# Fitting a minibinder to the loops of a CoA-binding domain

How do you grip a surface made mostly of loops, where polar side chains and exposed backbone surround only small nonpolar patches? Each polar group that a binder covers gives up water and needs a suitable partner in return. That is the problem at this site on a CoA-binding domain-containing protein from Pseudomonadota.

Target sequence: MTDDDIYEALQSARRIALVGASANPARPSHRVMHFLLNAGYDVVPVNPGLAGQNLLGQEVVARLSDIKGHVDMIDIFRAPEHVPQVVTEALAKFPDLSTIWMQLGVVHEEAAREARERGVTVIMDRCPAIEYPRLMS

Starting 68-residue minibinder: SAAMAAEQRRIKERYMRRADGLDEAALQRWKRENAEEARKELRAVAEKYGYTDFDWDSEDPDDLFLVN

Co-folded model of the target and the binder:
């Protein structure tokens, strides 16, 4: 994974599914969602416990399969043990998915290998709110 | 689903009526103290609709009781 891979992922994305969304402003997933919206991305927050509620102006869905239309990137804020299920659902739902992005502290090598075998760019242990200002200025 | 969201909303509203009138500090303590029981109810609803792979134990108390 190189800076060129990260730049291309951020530059080409339009619609991002954010898995592990939270309404608590102190949580990283909330801060990153706010950042991505301000950067101009369309963001779909995913959390079964918040389904149907409004978060930062966006309706929350319970799971990836409830999202209507295409998604370019999955941004994953869940503990590593939940990553394989998220990746499996994402690959099944979005045939044109470009990127799976695992947040800071989120790493799962086997799930990453599965996604890469399907031609998906996988970024691990990184935060878009850190990489975007560094690469997209 | 819309049906699941409606059931969860009813549960959250029932809990939040019990917290009516608490100041901010008391409300935060109340949410932490009641989070485990609320998780059990919200999980049961999610499982009824086929959502069995969600980590309810990690869910933030503010998210457990959100109704907007």
């Amino acid at each position: 994974m190189t800076d060129d891979d990260i730049y291309e992922a951020l530059q080409s994305a339009r619609r991002i599914a954010l898995v592990g969304a939270s309404a608590n402003p102190a949580r990283p997933s909330h801060r990153v969602m706010h950042f991505l919206l301000n950067a101009g991305y369309d963001v779909v927050p995913v959390n079964p416990g918040l389904a149907g509620q409004n978060l930062l102006g966006q309706e929350v869905v319970a799971r990836l399969s409830d999202i209507k239309g295409h998604v370019d990137m999955i941004d994953i804020f869940r503990a590593p043990e939940h990553v394989p299920q998220v990746v499996t659902e994402a690959l099944a739902k979005f045939p044109d998915l470009s990127t799976i992005w695992m947040q800071l502290g989120v790493v799962h090598e086997e799930a990453a290998r599965e996604a890469r075998e399907r031609g998906v760019t996988v970024i691990m242990d990184r935060c878009p709110a850190i990489e975007y200002p560094r690469l997209m200025s | 689903s819309a049906a699941m969201a409606a059931e969860q909303r009813r549960i959250k509203e029932r809990y939040m009526r019990r917290a009516d009138g608490l100041d901010e500090a008391a409300l935060q303590r109340w949410k932490r103290e009641n989070a485990e029981e609320a998780r059990k109810e919200l999980r049961a609803v999610a499982e009824k609709y086929g959502y069995t792979d969600f980590d309810w134990d990690s869910e933030d108390p503010d998210d457990l009781f959100l109704v907007n």

All structures and binding outcomes here are computer predictions, not measurements. Each round alters the running best, and residues belong to the binder unless marked as the target's.

At the start, the binder's first helix sits beside target Gly49. A long central loop runs past target Arg63, His82 and Asn47, the third helix meets target Ser22 and Ala23, and the tail lies along target Gln53 and Asn54.

## The central loop and first helix

Round 1 changes aspartate 60 to leucine, and computed binding goes down. In the central loop, Asp60 rests against target Asn24 and hydrogen-bonds to it. Leucine's side chain cannot make that bond, a plausible cause, though the variant has no reliable pose to inspect.

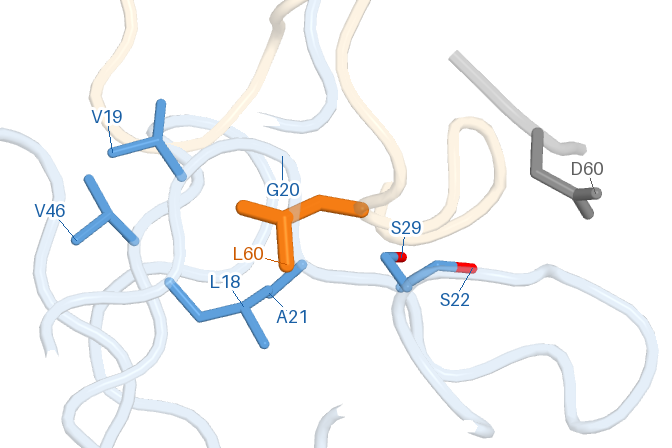
Aspartate 60 to leucine, overlaid on the earlier pose, with the old side chain gray, the new one orange and target residues including Ala21, Ser22 and Ser29 blue. Each close-up shows one of several predicted models, with close polar atoms joined by dashes; some don't hold up in repeat predictions, and the text doesn't count them.

Round 2 takes glutamine 8 to methionine, and computed binding goes up. Both side chains only graze target Pro48 and Gly49 from the first helix. A less polar residue may suit that patch, but the contacts show no clear cause. Met8 is carried forward.

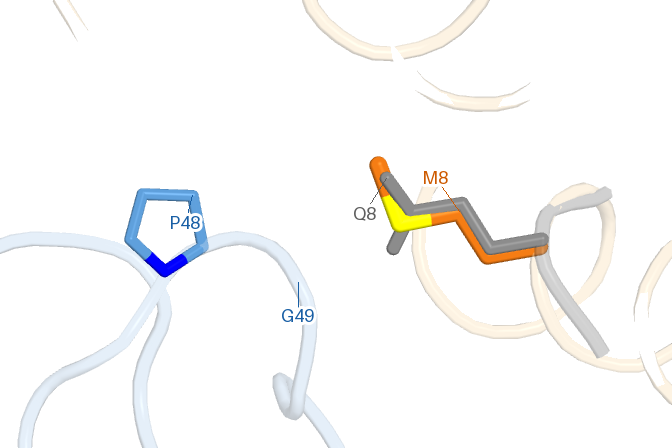
Glutamine 8 to methionine, beside target Pro48 and Gly49.

Round 3 changes aspartate 53 to leucine, sending computed binding far down. Asp53 lies against target Gln85 while its backbone hydrogen-bonds to target Arg78. The variant cannot be placed with confidence; a greasy side chain probably fits this polar stretch of loop poorly.

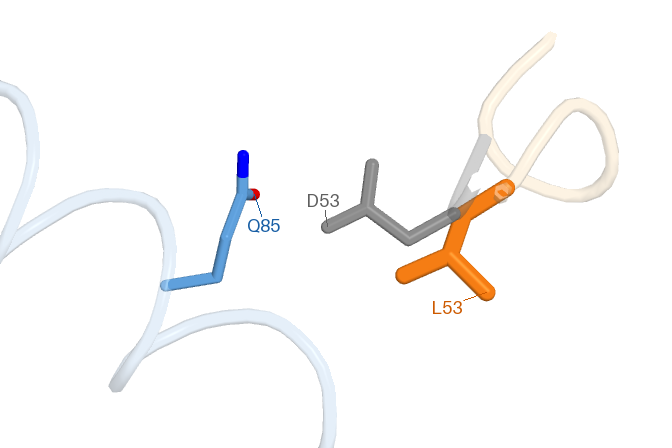
Aspartate 53 to leucine, overlaid on the earlier pose near target Gln85.

## The third helix, the tail and the wider interface

Round 4 combines serine 58 to threonine, aspartate 62 to isoleucine and leucine 66 to serine. Computed binding rises, and all three join the running best. Position 58 has no consistent target contact before or after. In the third helix, Ile62 settles against target Asn24, which Asp62 only brushed, and nearby Asp60 gains contact with target Arg27. In the tail, Ser66 gives up leucine's packing against target Leu50 and Gln53, but keeps the backbone hydrogen bond to that glutamine and adds one from its hydroxyl. This round alone cannot divide the credit.

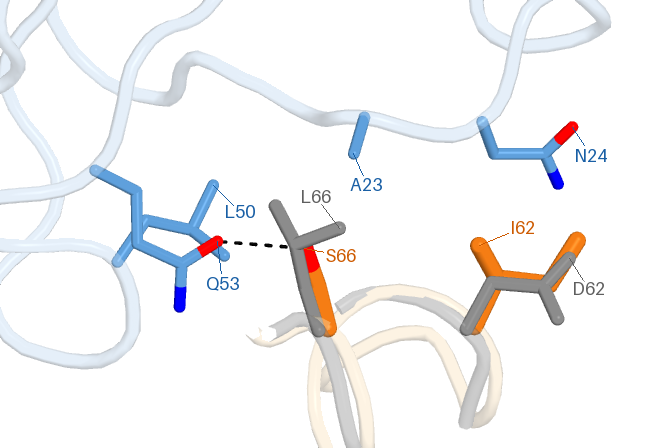
Leucine 66 to serine and aspartate 62 to isoleucine, with target Ala23, Asn24, Leu50 and Gln53.

Round 5 brings methionine 4 to leucine, methionine 8 to tyrosine and aspartate 55 to tyrosine. Computed binding drops sharply. The methionines had covered target Pro48 and Gly49, while Asp55 sat near the like charge of target Glu81. Any relief of that repulsion seems outweighed, perhaps by the bulky new rings, but no dependable pose emerges and no single change can be blamed.

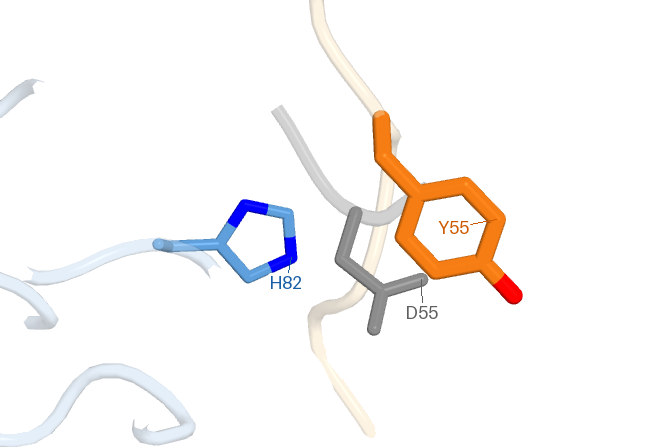
Aspartate 55 to tyrosine, overlaid on the earlier pose beside target His82.

In round 6, aspartate 63 to tyrosine takes computed binding steeply down. From the third helix, Asp63 hydrogen-bonds to target Ser22 and the backbone of target Ala23, and touches target Leu50. A compact carboxylate suits such closely spaced donors. Tyrosine, which yields no trustworthy pose, presumably cannot reproduce that fit.

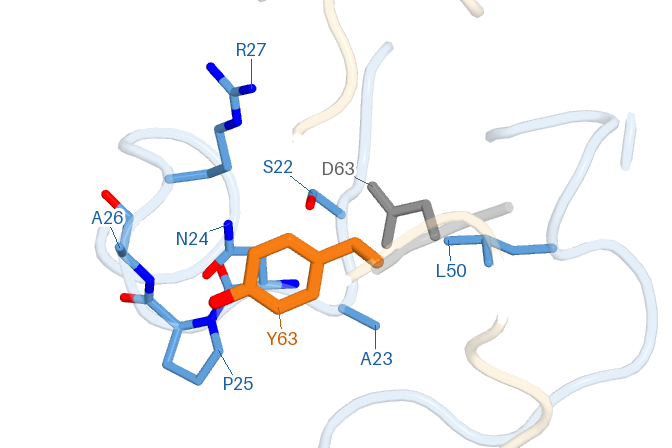
Aspartate 63 to tyrosine, overlaid on the earlier pose with target Ser22 through Arg27 and Leu50.

Round 7 tries serine 1 to glutamate, isoleucine 62 to threonine and asparagine 68 to histidine, and computed binding falls a long way. Ser1 only skimmed target Ala62 and Asp66, Ile62 leaned on target Asn24, and Asn68 bonded through its backbone to target Gln53 and Asn54. Added negative charge, lost packing or a disturbed tail could each matter; the variant's placement is too uncertain to tell.

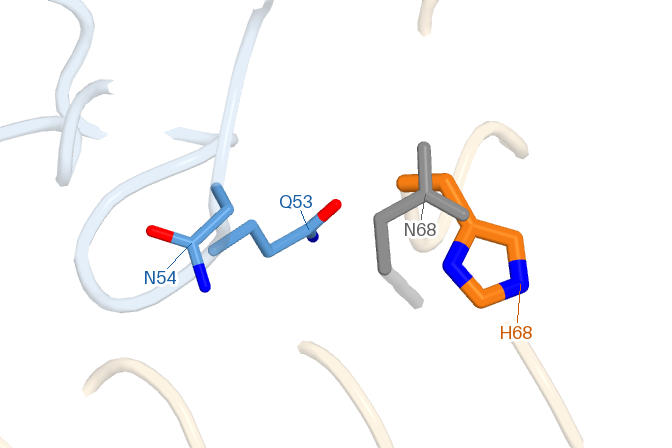
Asparagine 68 to histidine, with target Gln53 and Asn54.

Round 8 returns serine 66 to leucine, and computed binding goes far down. The hydroxyl that bonded to target Gln53 is gone, and no convincing pose remains. This isolates one change from round 4 and shows that Ser66 matters in the running best. The starting design accommodated leucine, so the size of the penalty may depend on the surrounding sequence.

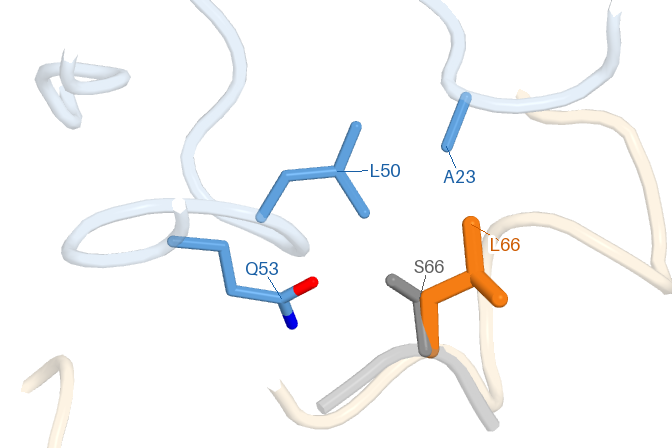
Serine 66 to leucine, among target Ala23, Leu50 and Gln53.

## Around the target's Asn47 to Asn54 stretch

Round 9 changes tyrosine 15 to leucine, and computed binding climbs. Neither residue makes lasting contact with the target, and the only new feature, Asp53 approaching target Glu89, pairs like charges. The contacts do not explain the gain, though leucine may stabilize the first helix. Leu15 stays.

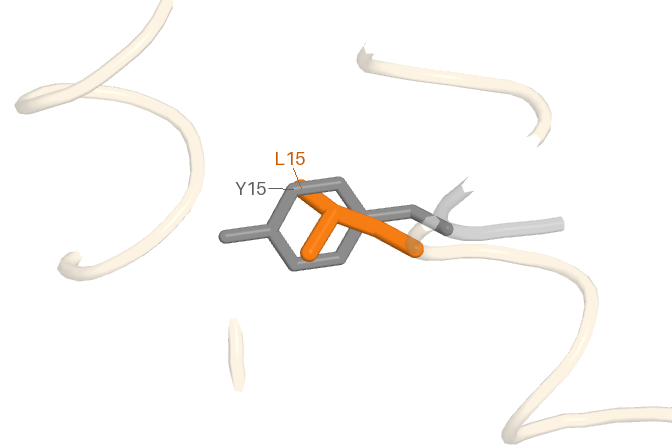
Tyrosine 15 to leucine, with no target residue near enough to draw.

Round 10 groups glycine 50 to tyrosine, tryptophan 56 to glutamine and asparagine 68 to histidine. Computed binding plunges, leaving no reliable pose. Gly50 had lightly touched target Arg63, Trp56 had covered target Gly49, and Asn68 had hydrogen-bonded to the backbone of target Asn54. Losing a flat ring over exposed glycine backbone is one suspect. His68 also appeared in round 7, but again it comes with other changes.

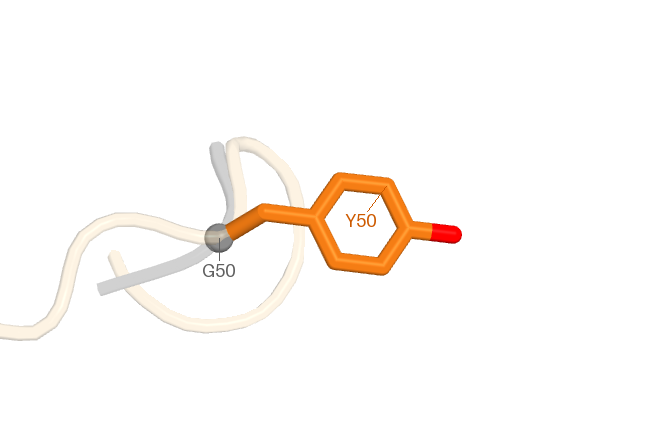
Glycine 50 to tyrosine, overlaid on the earlier pose, with no target residue in drawing range.

With serine 66 to glutamate in round 11, computed binding goes down heavily. Glu66 packs against target Ala23 and Leu50 and keeps the backbone bond to target Gln53, which Val67 now bonds to as well. Yet the side-chain bond to that glutamine disappears. Since leucine and glutamate both lose to serine, the position seems to favor a small hydroxyl over extra packing.

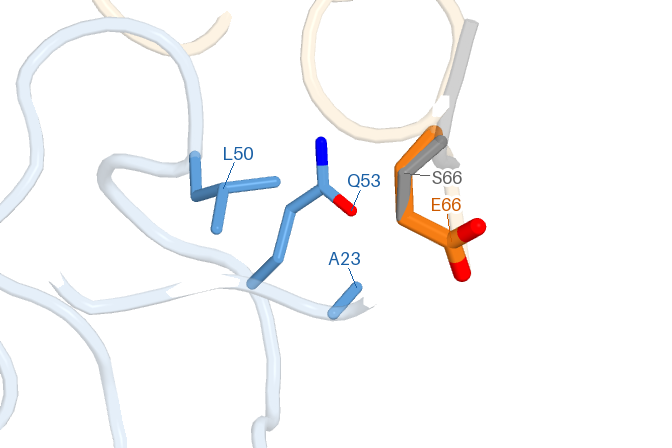
Serine 66 to glutamate, with target Ala23, Leu50 and Gln53.

Round 12 changes alanine 5 to serine, and computed binding declines. Ala5 scarcely reaches target Ala51 and Gly52, whereas Ser5 hydrogen-bonds to the backbone of target Ala51, and Tyr51 gains a bond to target Arg63. The new bonds do not account for a loss. Serine's weaker helix preference, or the cost of stripping water from it, might.

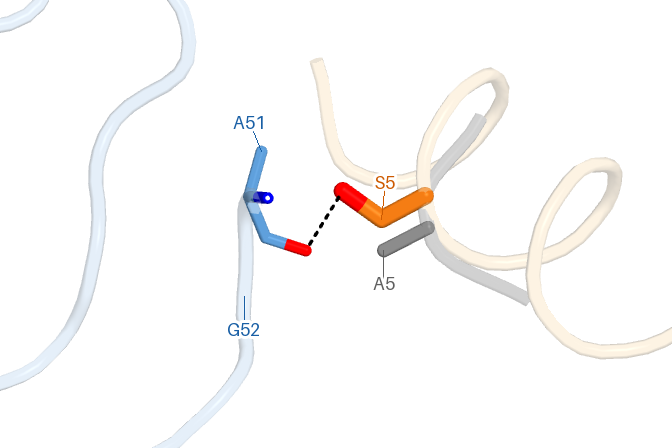
Alanine 5 to serine, beside target Ala51 and Gly52.

Round 13 takes phenylalanine 54 to glycine, and computed binding falls steeply. The ring had rested on target Asn47 and Pro48; glycine instead offers a backbone bond to target Arg78. Asp55 leaves target His82, bonds to target Gln85 and replaces Asp53 near the like charge of target Glu89, while Glu59 loses its bond to target Asn47. Such spreading effects suggest that Phe54 also braces the central loop.

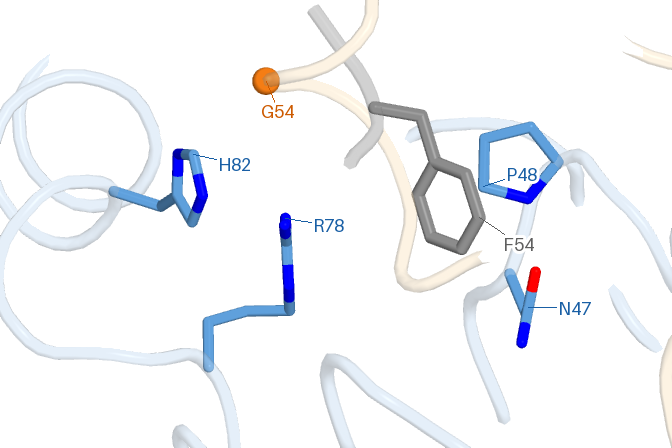
Phenylalanine 54 to glycine, with target Asn47, Pro48, Arg78 and His82.

Round 14 takes glutamate 59 to valine, and computed binding goes up. Glu59 had hydrogen-bonded to target Asn47, while Val59 just brushes target Asn47 and Gly49. Asp63 now supplies a bond to that asparagine, Thr58 meets target His82, and Asp53 leaves target Glu89 and bonds through its backbone to target Gln85. Met8 loses its packing on target Gly49, as does Phe54 on target Asn47. The gain probably comes from the loop reseating more than from valine's own contacts. Val59 enters the running best.

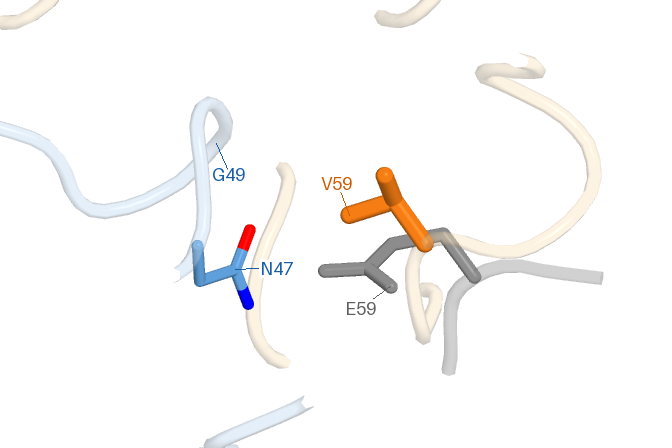
Glutamate 59 to valine, near target Asn47 and Gly49.

In round 15, lysine 12 to leucine drives computed binding far down. Lys12 reaches from the first helix to hydrogen-bond with the backbone of target Gly49. Leucine is shorter and has no side-chain donor for a carbonyl, which may be why the variant finds no settled placement.

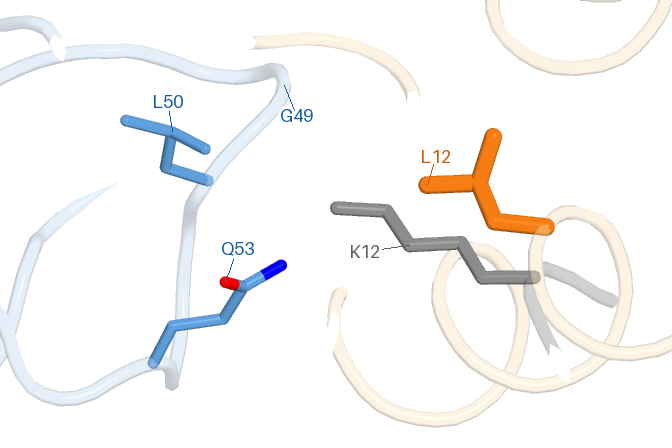
Lysine 12 to leucine, with target Gly49, Leu50 and Gln53.

## The central loop and tail

Round 16 changes aspartate 55 to glutamate, and computed binding drops a great deal. Both residues lie against target His82 with the same charge, so the contacts leave this unexplained. The loop may have little tolerance for the extra methylene.

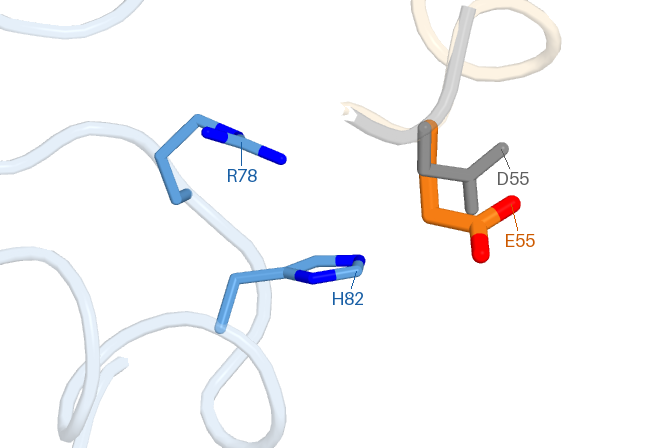
Aspartate 55 to glutamate, beside target Arg78 and His82.

Round 17 changes asparagine 68 to glutamine, and computed binding holds about level. The backbone bond to target Gln53 persists, while the bond to the backbone of target Asn54 now comes from the binder's main chain instead of its side chain. Either amide appears to serve, and the running best keeps Asn68.

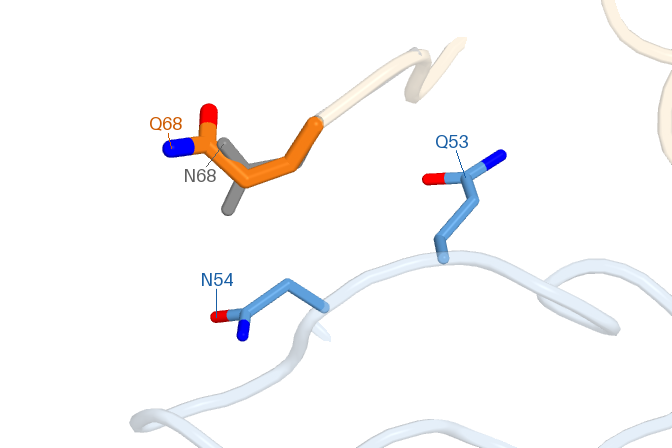
Asparagine 68 to glutamine, along target Gln53 and Asn54.

In round 18, glycine 50 to glutamine sends computed binding sharply down. The backbone of Gly50 had hydrogen-bonded to target Arg63. Gln50 holds no stable target contact, and Thr58 comes away from target His82. Glycine may permit a loop shape that larger residues resist, which would also fit the tyrosine in round 10.

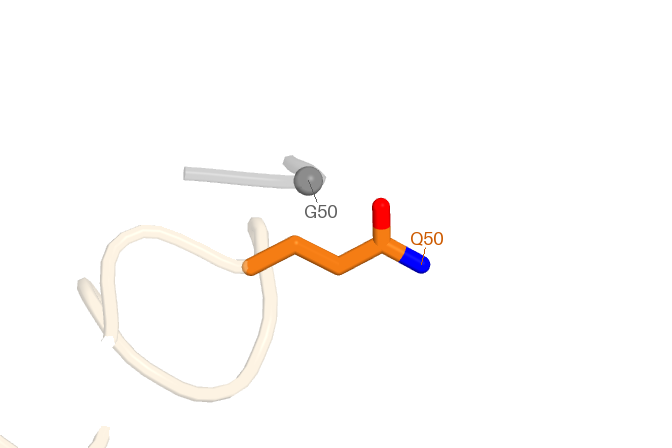
Glycine 50 to glutamine, with no target residue close enough to show.

## What this target wants from a binder

The overall best is the round 14 design, with computed binding far above the start. It carries Met8, Leu15, Thr58, Val59, Ile62 and Ser66, and its predicted interface is confident.

Final sequence: SAAMAAEMRRIKERLMRRADGLDEAALQRWKRENAEEARKELRAVAEKYGYTDFDWDTVDPIDLFSVN

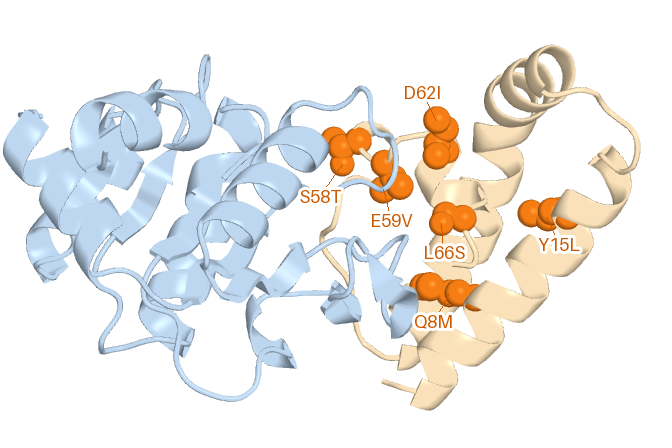
The whole final complex, with the target pale blue, the binder pale orange and side chains that differ from the start as orange spheres.

The predictions favor precisely placed polar groups: aspartate at 63 for target Ser22, Ala23 and Asn47, aspartate at 60 for target Asn24 and a salt bridge with target Arg27, serine at 66 for target Gln53, and lysine at 12 for the backbone of target Gly49. They also favor aspartates at 53 and 55, near target Gln85 and His82, and accept either amide at 68.

The modelled packing comes largely from Phe54 and Trp56 around target Pro48, Tyr51 against target Ala62 and Arg63, and Ile62 against target Asn24, although only Phe54 is tested alone. Glycine is preferred at 50. Nonpolar changes help at 8, 15 and 59, where the new side chains touch the target lightly or not at all.

The predictions disfavor replacing the polar anchors with greasy or bulky residues, lengthening the side chains at 55 and 66, and removing the ring at 54. They also caution against judging a hydrogen bond in isolation: computed binding goes down when position 5 gains one, and up when position 59 hands one over to Asp63.